Substitutions in a minibinder against a bacterial transcriptional regulator

A tryptophan, the only one in the target sequence, lay beside a run of helical leucines at the binding site, with charged residues around the rim. The target was a bacterial transcriptional regulator, possibly just one domain of it, and the binder was an 87-residue minibinder. All structures and outcomes here were computed rather than measured, and real binding may differ.

Target sequence: MLERLHERGFDDLDAAHLNVLQYPGPQGMRPSDLAARLRISKQALNYLLRDLERRGYTERRPDPEDMRSRRIVLTRRGHSAVRVIREAVGDTEREWAQEIGPKRFAQLRALLLELNELS

Starting binder: SADDAAIAALVGANYFFLMKKIIKLLKKIDEAGDDEDDPEVKALEAELKADAEEAAKKGEEEGNGFRLTPKKVDILVARLREMVRQQ

Structure prediction before any mutation:
Amino acid sequence: MLERLHERGFDDLDAAHLNVLQYPGPQGMRPSDLAARLRISKQALNYLLRDLERRGYTERRPDPEDMRSRRIVLTRRGHSAVRVIREAVGDTEREWAQEIGPKRFAQLRALLLELNELS
Amino acid sequence: SADDAAIAALVGANYFFLMKKIIKLLKKIDEAGDDEDDPEVKALEAELKADAEEAAKKGEEEGNGFRLTPKKVDILVARLREMVRQQ
């Protein structure tokens, strides 16, 4: 995955950045919600966000429902990186589905989702 | 959609690494048949537990959208054996 990002011109990203970039979605996400989804401290998140903002992948915008709050949103470069990530995921999952059969692969994905929900 | 949110939870730093090992484990269980003490299966189980411990450390620094714990590895192995029996 990182190799494909680097080939596409995103050579300043590492694994921690990929996790942060994938959660805000088109509407963005408050830093507290993002830290909770990532299951990391707010301090650890702020460190990663400072780096991502400096590199032009994210920015902060006022929350339209509460002007005292900020949302983390993806920039155009951030959205482009996420698109490359999703393409790489899709290609790899299709390869796995061909290797073990689409039914077994779907069962494995469902199992991982189930295990992720357990604390 | 709900599938997009679920996919985002899975595509953390570990997803591809873990899924590759899980597919390898499934194949070894399939090859081992009834041998629950197959050494290749046990070796992969141990690898997954070691990886789970390392990912937990990195997850606190890098984010951890998805992460197995050693306890979850035990659940995983049991479920993979069930999948093989149903085929």

Initially, the binder's first helix surrounded target Trp96 with Tyr15, Phe16, Met19, Lys20 and Ile23, while its third helix covered target Leu111 and Leu115. Each variant was made from the current lead, the best binder up to that point.

Checked in silico, glutamate 61 to arginine with valine 84 to alanine looked like a wash. Neither residue at 61 held a steady contact, and both at 84 only grazed target Arg104, so there was probably little to gain or lose. The starting design remained the current lead.

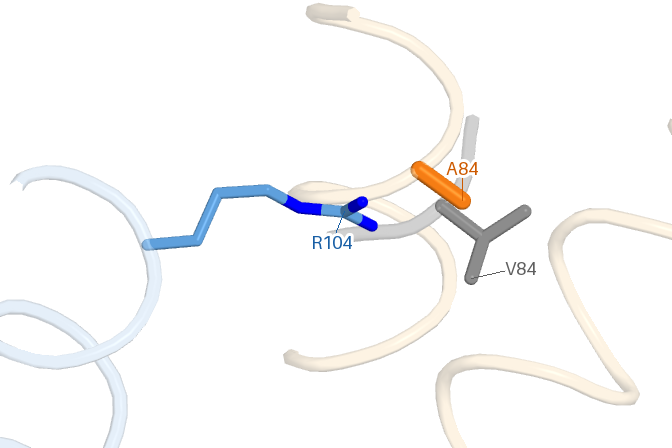
Valine 84 to alanine near target Arg104, with the old side chain gray, the new one orange and the target residue blue. In every panel, a dashed line is a polar contact in that particular model; a bond that most other predictions lack is treated as absent in the text.

Isoleucine 7 to aspartate with arginine 67 to leucine gave a better predicted interface. Ile7 had hardly reached the target, whereas Asp7 formed a salt bridge with its Arg109. Leu67 turned glancing contacts into packing on target Arg39 and a backbone hydrogen bond to Asn116. Either substitution could have been responsible, and both were carried forward.

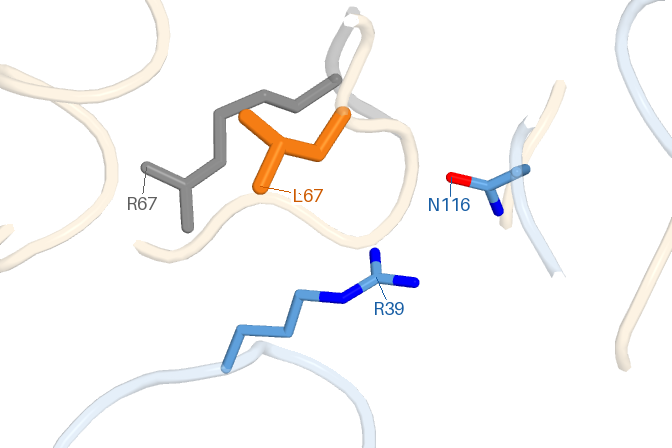
Arginine 67 to leucine, with target Arg39 and Asn116.

With tyrosine 15 to phenylalanine and leucine 67 to phenylalanine, the modelled grip loosened. Lacking the hydroxyl, residue 15 lost its hydrogen bond to target Glu93, and it also came off Trp96. Phe67 still lay against target Arg39 but gave up the backbone bond to Asn116. Both polar losses plausibly mattered, and the pair was dropped.

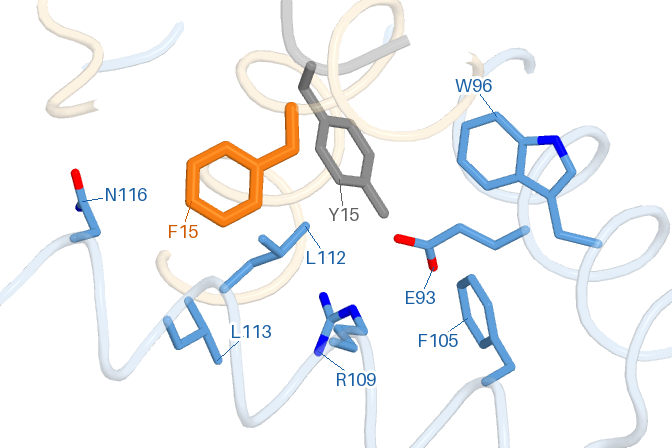
Tyrosine 15 to phenylalanine among target residues including Glu93, Trp96 and Leu112.

For leucine 67 to proline with arginine 79 to methionine, the computed verdict was a loss. Proline, which has no amide hydrogen and constrains a loop, lost the backbone bond to target Asn116. Met79 preserved packing on target Leu111 but could not replace the arginine's salt bridge to Glu114.

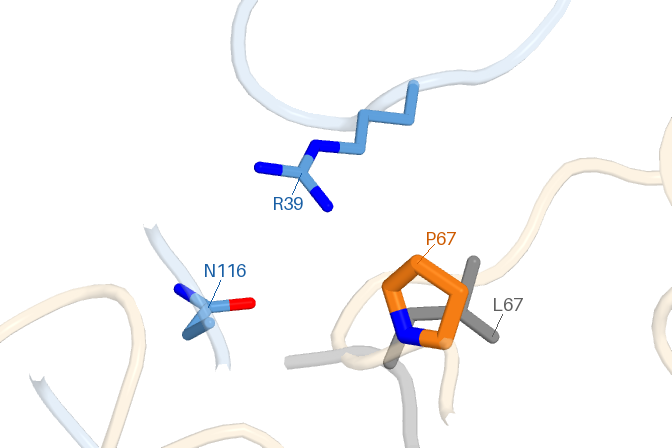
Leucine 67 to proline, with target Arg39 and Asn116.

Modelling suggested that isoleucine 23 to valine with leucine 26 to phenylalanine cost affinity. The shorter Val23 kept target Trp96 but no longer reached Ile100. Phe26 added target Ile100 and Arg104 to the leucine's contact with Leu108, yet covering Ile100 from another position apparently did not compensate.

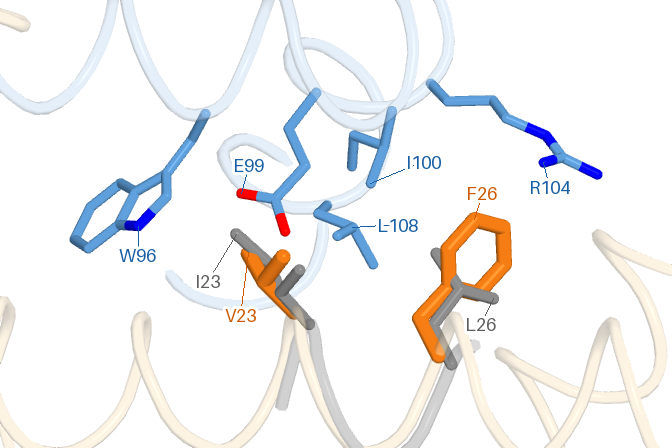
Isoleucine 23 to valine and leucine 26 to phenylalanine, near target Trp96, Ile100, Arg104 and Leu108.

Isoleucine 23 to lysine with glutamate 62 to leucine looked like a downgrade in silico. Lys23 traded packing on target Ile100 for a salt bridge with Glu99. Leu62 lost the glutamate's packing on target Ala16 and its backbone bond to Asn19, and the adjoining binder loop shed hydrogen bonds too, so position 23 could not be blamed alone.

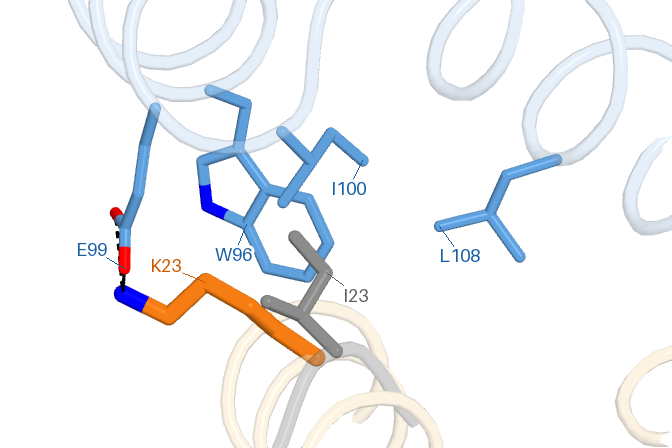
Isoleucine 23 to lysine, with target Trp96, Glu99, Ile100 and Leu108.

Leucine 76 to lysine with glutamine 87 to tyrosine gave a predicted interface far worse than the current lead's. Lys76 kept the contacts with target Leu111 and Leu115 and added Leu112, but burying a charge among leucines was probably expensive. Tyr87 rested on target Arg104, which the glutamine had only brushed, without rescuing the variant.

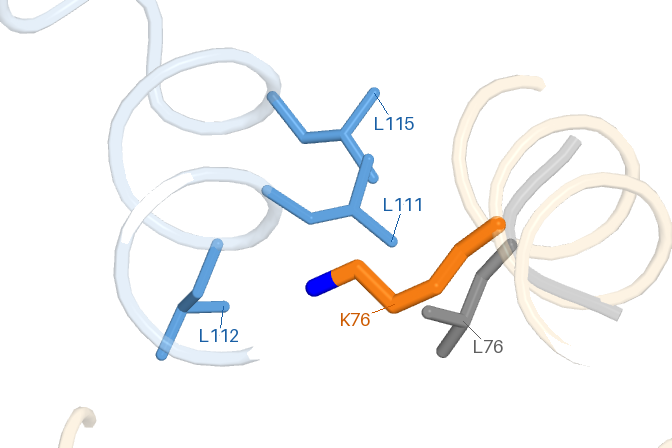
Leucine 76 to lysine, with target Leu111, Leu112 and Leu115.

After alanine 5 to glutamate and leucine 67 to proline, the predicted grip slackened. Residue 5 lost its backbone bond to target Arg37 and found no steady replacement. Pro67 again kept target Arg39 and lost Asn116, strengthening the suspicion that proline did not suit this loop.

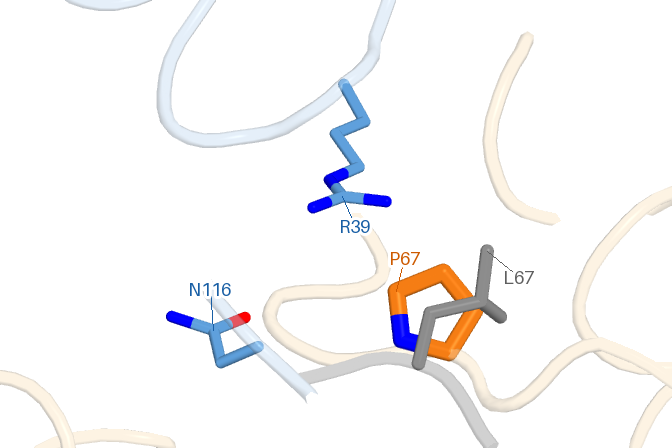
Leucine 67 to proline beside target Arg39 and Asn116.

The computed verdict on phenylalanine 16 to leucine with isoleucine 22 to leucine was neutral. Leu16 met target Met1, Val89, Thr92 and Trp96 just as the ring had, suggesting that aromaticity was dispensable there. Leu22 retained target Leu112 but released Leu108. Neither substitution was kept.

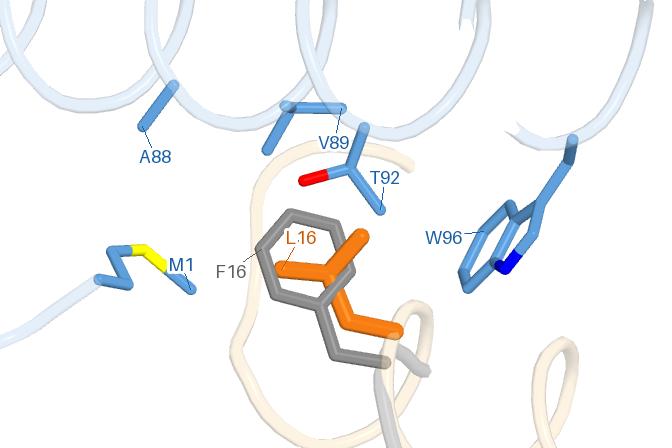
Phenylalanine 16 to leucine, near target Met1, Val89, Thr92 and Trp96.

Upon lysine 72 to leucine and methionine 83 to phenylalanine, the binder was predicted to lose affinity. The lysine had hydrogen-bonded to the backbone of target Leu115 and Leu118, where a helix ends and exposed carbonyls welcome a positive donor. Leucine could only pack there. Phe83 added target Leu111 to the contacts with Gln107 and Leu108, apparently too little in return.

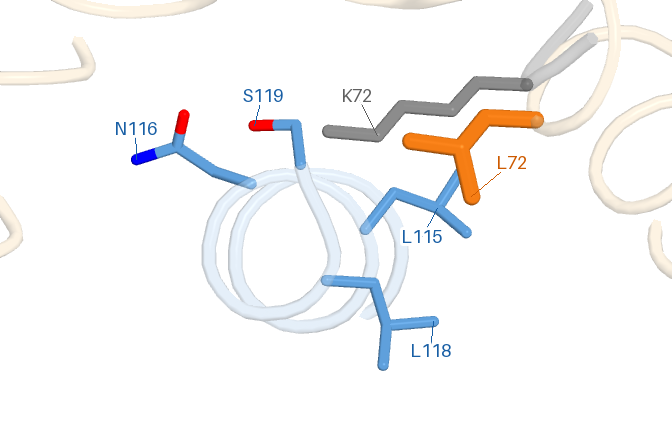
Lysine 72 to leucine, with target Leu115, Asn116, Leu118 and Ser119.

In silico, valine 11 to glycine with asparagine 64 to aspartate looked like an upgrade. Gly11 exchanged packing on target Gln22 and Val89 for a backbone bond to Gln22, perhaps through glycine's greater freedom. Asp64 kept the main-chain bond to target Leu38, swapped a backbone bond with Arg39 for one with Tyr23, and settled against Asn19. The pair entered the current lead, with their contributions unresolved.

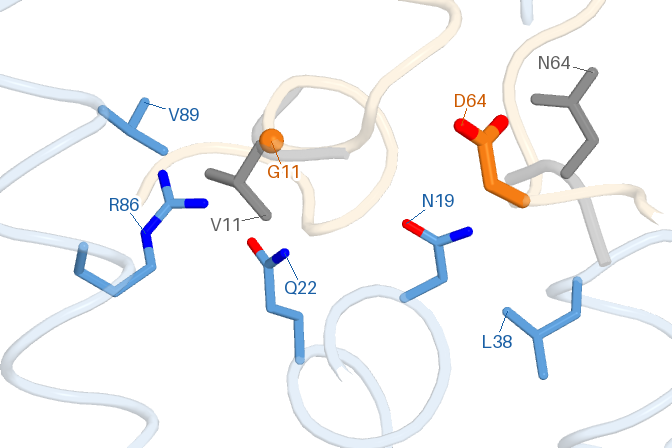
Valine 11 to glycine and asparagine 64 to aspartate, near target Asn19, Gln22, Leu38 and Val89.

With glutamate 60 to tryptophan and aspartate 64 back to asparagine, the interface was expected to be worse. Trp60 lay against target Ile40 and Ser41 but lost the main-chain bond to Ser41. Asn64 only skimmed the target, giving up the bonds to its Tyr23 and Leu38. This hinted that aspartate helped seat the loop, although the bulky tryptophan could also have displaced it.

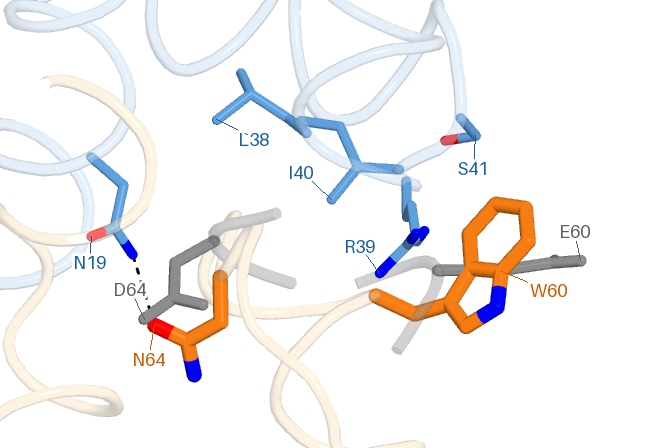
Glutamate 60 to tryptophan and aspartate 64 to asparagine, near target Asn19, Leu38, Ile40 and Ser41.

Alanine 13 to asparagine with leucine 67 back to arginine tightened the modelled grip. Residue 13 stayed at the fringe of the interface. Arg67 kept the leucine's contacts and added hydrogen bonds to the backbone of target Leu38 and Arg39, a natural role for a guanidinium group. Arginine had made little contact here at the start, so its value may have depended on the intervening substitutions. Both changes were kept, although binder Asp64 lost its bonds to target Tyr23 and Leu38.

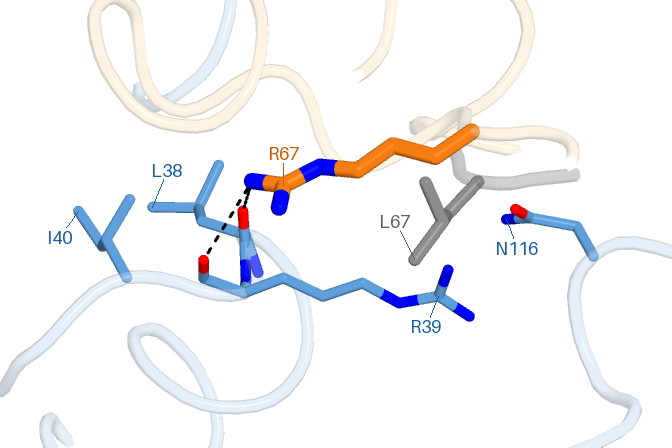
Leucine 67 to arginine, with target Leu38, Arg39, Ile40 and Asn116.

For aspartate 7 to lysine with lysine 20 to histidine, the predicted verdict was a heavy loss. Lys7 lost both the salt bridge to target Arg109 and packing on Leu113, as might follow from repulsion between like charges. His20 scarcely reached target Trp96, against which the longer lysine had lain.

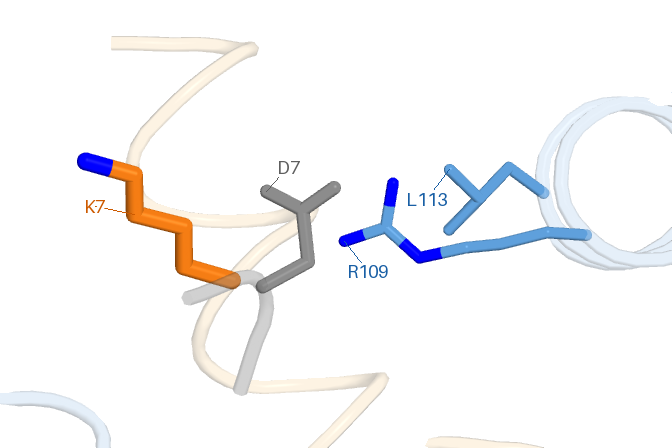
Aspartate 7 to lysine, with target Arg109 and Leu113.

Modelling indicated that leucine 10 to phenylalanine with lysine 27 to valine lowered affinity. Phe10 added target Leu112 to the contacts with Arg109 and Leu113, but binder Tyr15 lost that same leucine, possibly through crowding. The short, neutral Val27 forfeited both packing and a salt bridge with target Glu99.

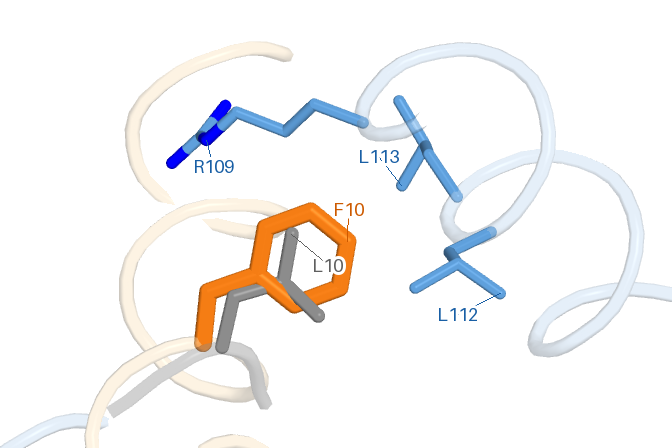
Leucine 10 to phenylalanine, with target Arg109, Leu112 and Leu113.

Aspartate 4 to asparagine with glutamine 86 to aspartate made little difference in silico. Residue 4 had no lasting contact in either form, and residue 86 lost only a faint touch on target Gln107. The current lead stood.

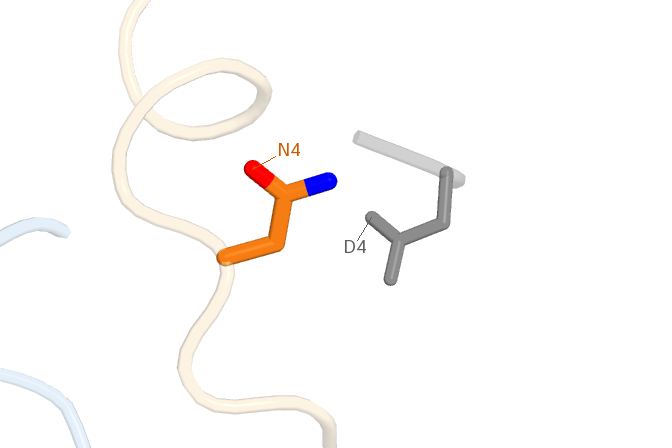
Aspartate 4 to asparagine, with the old binder laid onto the new pose and no target residue near enough to draw.

Alanine 5 to methionine with leucine 76 to isoleucine left the predicted interface far worse. Met5 reached target Tyr23, Met29 and Arg37, whereas the alanine by then had no steady contact. Ile76 kept target Leu115 but lost Leu111, perhaps because branching near the backbone fitted poorly. Binder Glu62 and Arg67 also lost bonds to target Asn19 and Leu38, respectively. The contacts did not fully explain so large a drop.

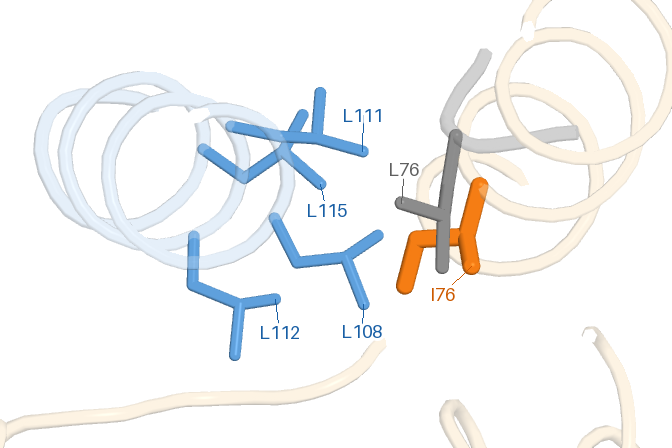
Leucine 76 to isoleucine, with target Leu108, Leu111, Leu112 and Leu115.

The best design overall carried isoleucine 7 to aspartate, valine 11 to glycine, alanine 13 to asparagine and asparagine 64 to aspartate, with arginine restored at 67. It was predicted to be far better than the start, and its interface was modelled with confidence.

Final binder: SADDAADAALGGNNYFFLMKKIIKLLKKIDEAGDDEDDPEVKALEAELKADAEEAAKKGEEEGDGFRLTPKKVDILVARLREMVRQQ

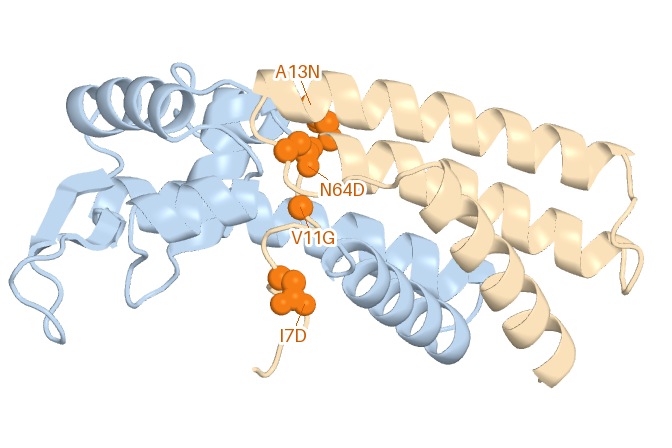
The final complex, with the target pale blue, the binder pale orange and side chains that differ from the start as orange spheres.

For this target, the predictions favored hydrophobic cover over its Trp96, Ile100 and neighboring leucines. On the binder that meant phenylalanine or leucine at 16, methionine at 19, isoleucine or leucine at 22, isoleucine at 23 and leucine at 76. Around that core they favored matched polar partners: binder Asp7 for target Arg109, Tyr15 for target Glu93, Lys27 for target Glu99 and Arg79 for target Glu114. Binder Arg67 and Lys72 supplied donors to the target backbone, Lys20 lay against the tryptophan, and Gly11 with Asp64 appeared to suit the loops.

Because substitutions came in pairs, each single preference remained an inference. With that caution, the predictions argued most strongly against lysine at binder position 7 and lysine or isoleucine at 76, and also against proline at 67 and trading the rim's hydrogen bonds or salt bridges for hydrophobic bulk.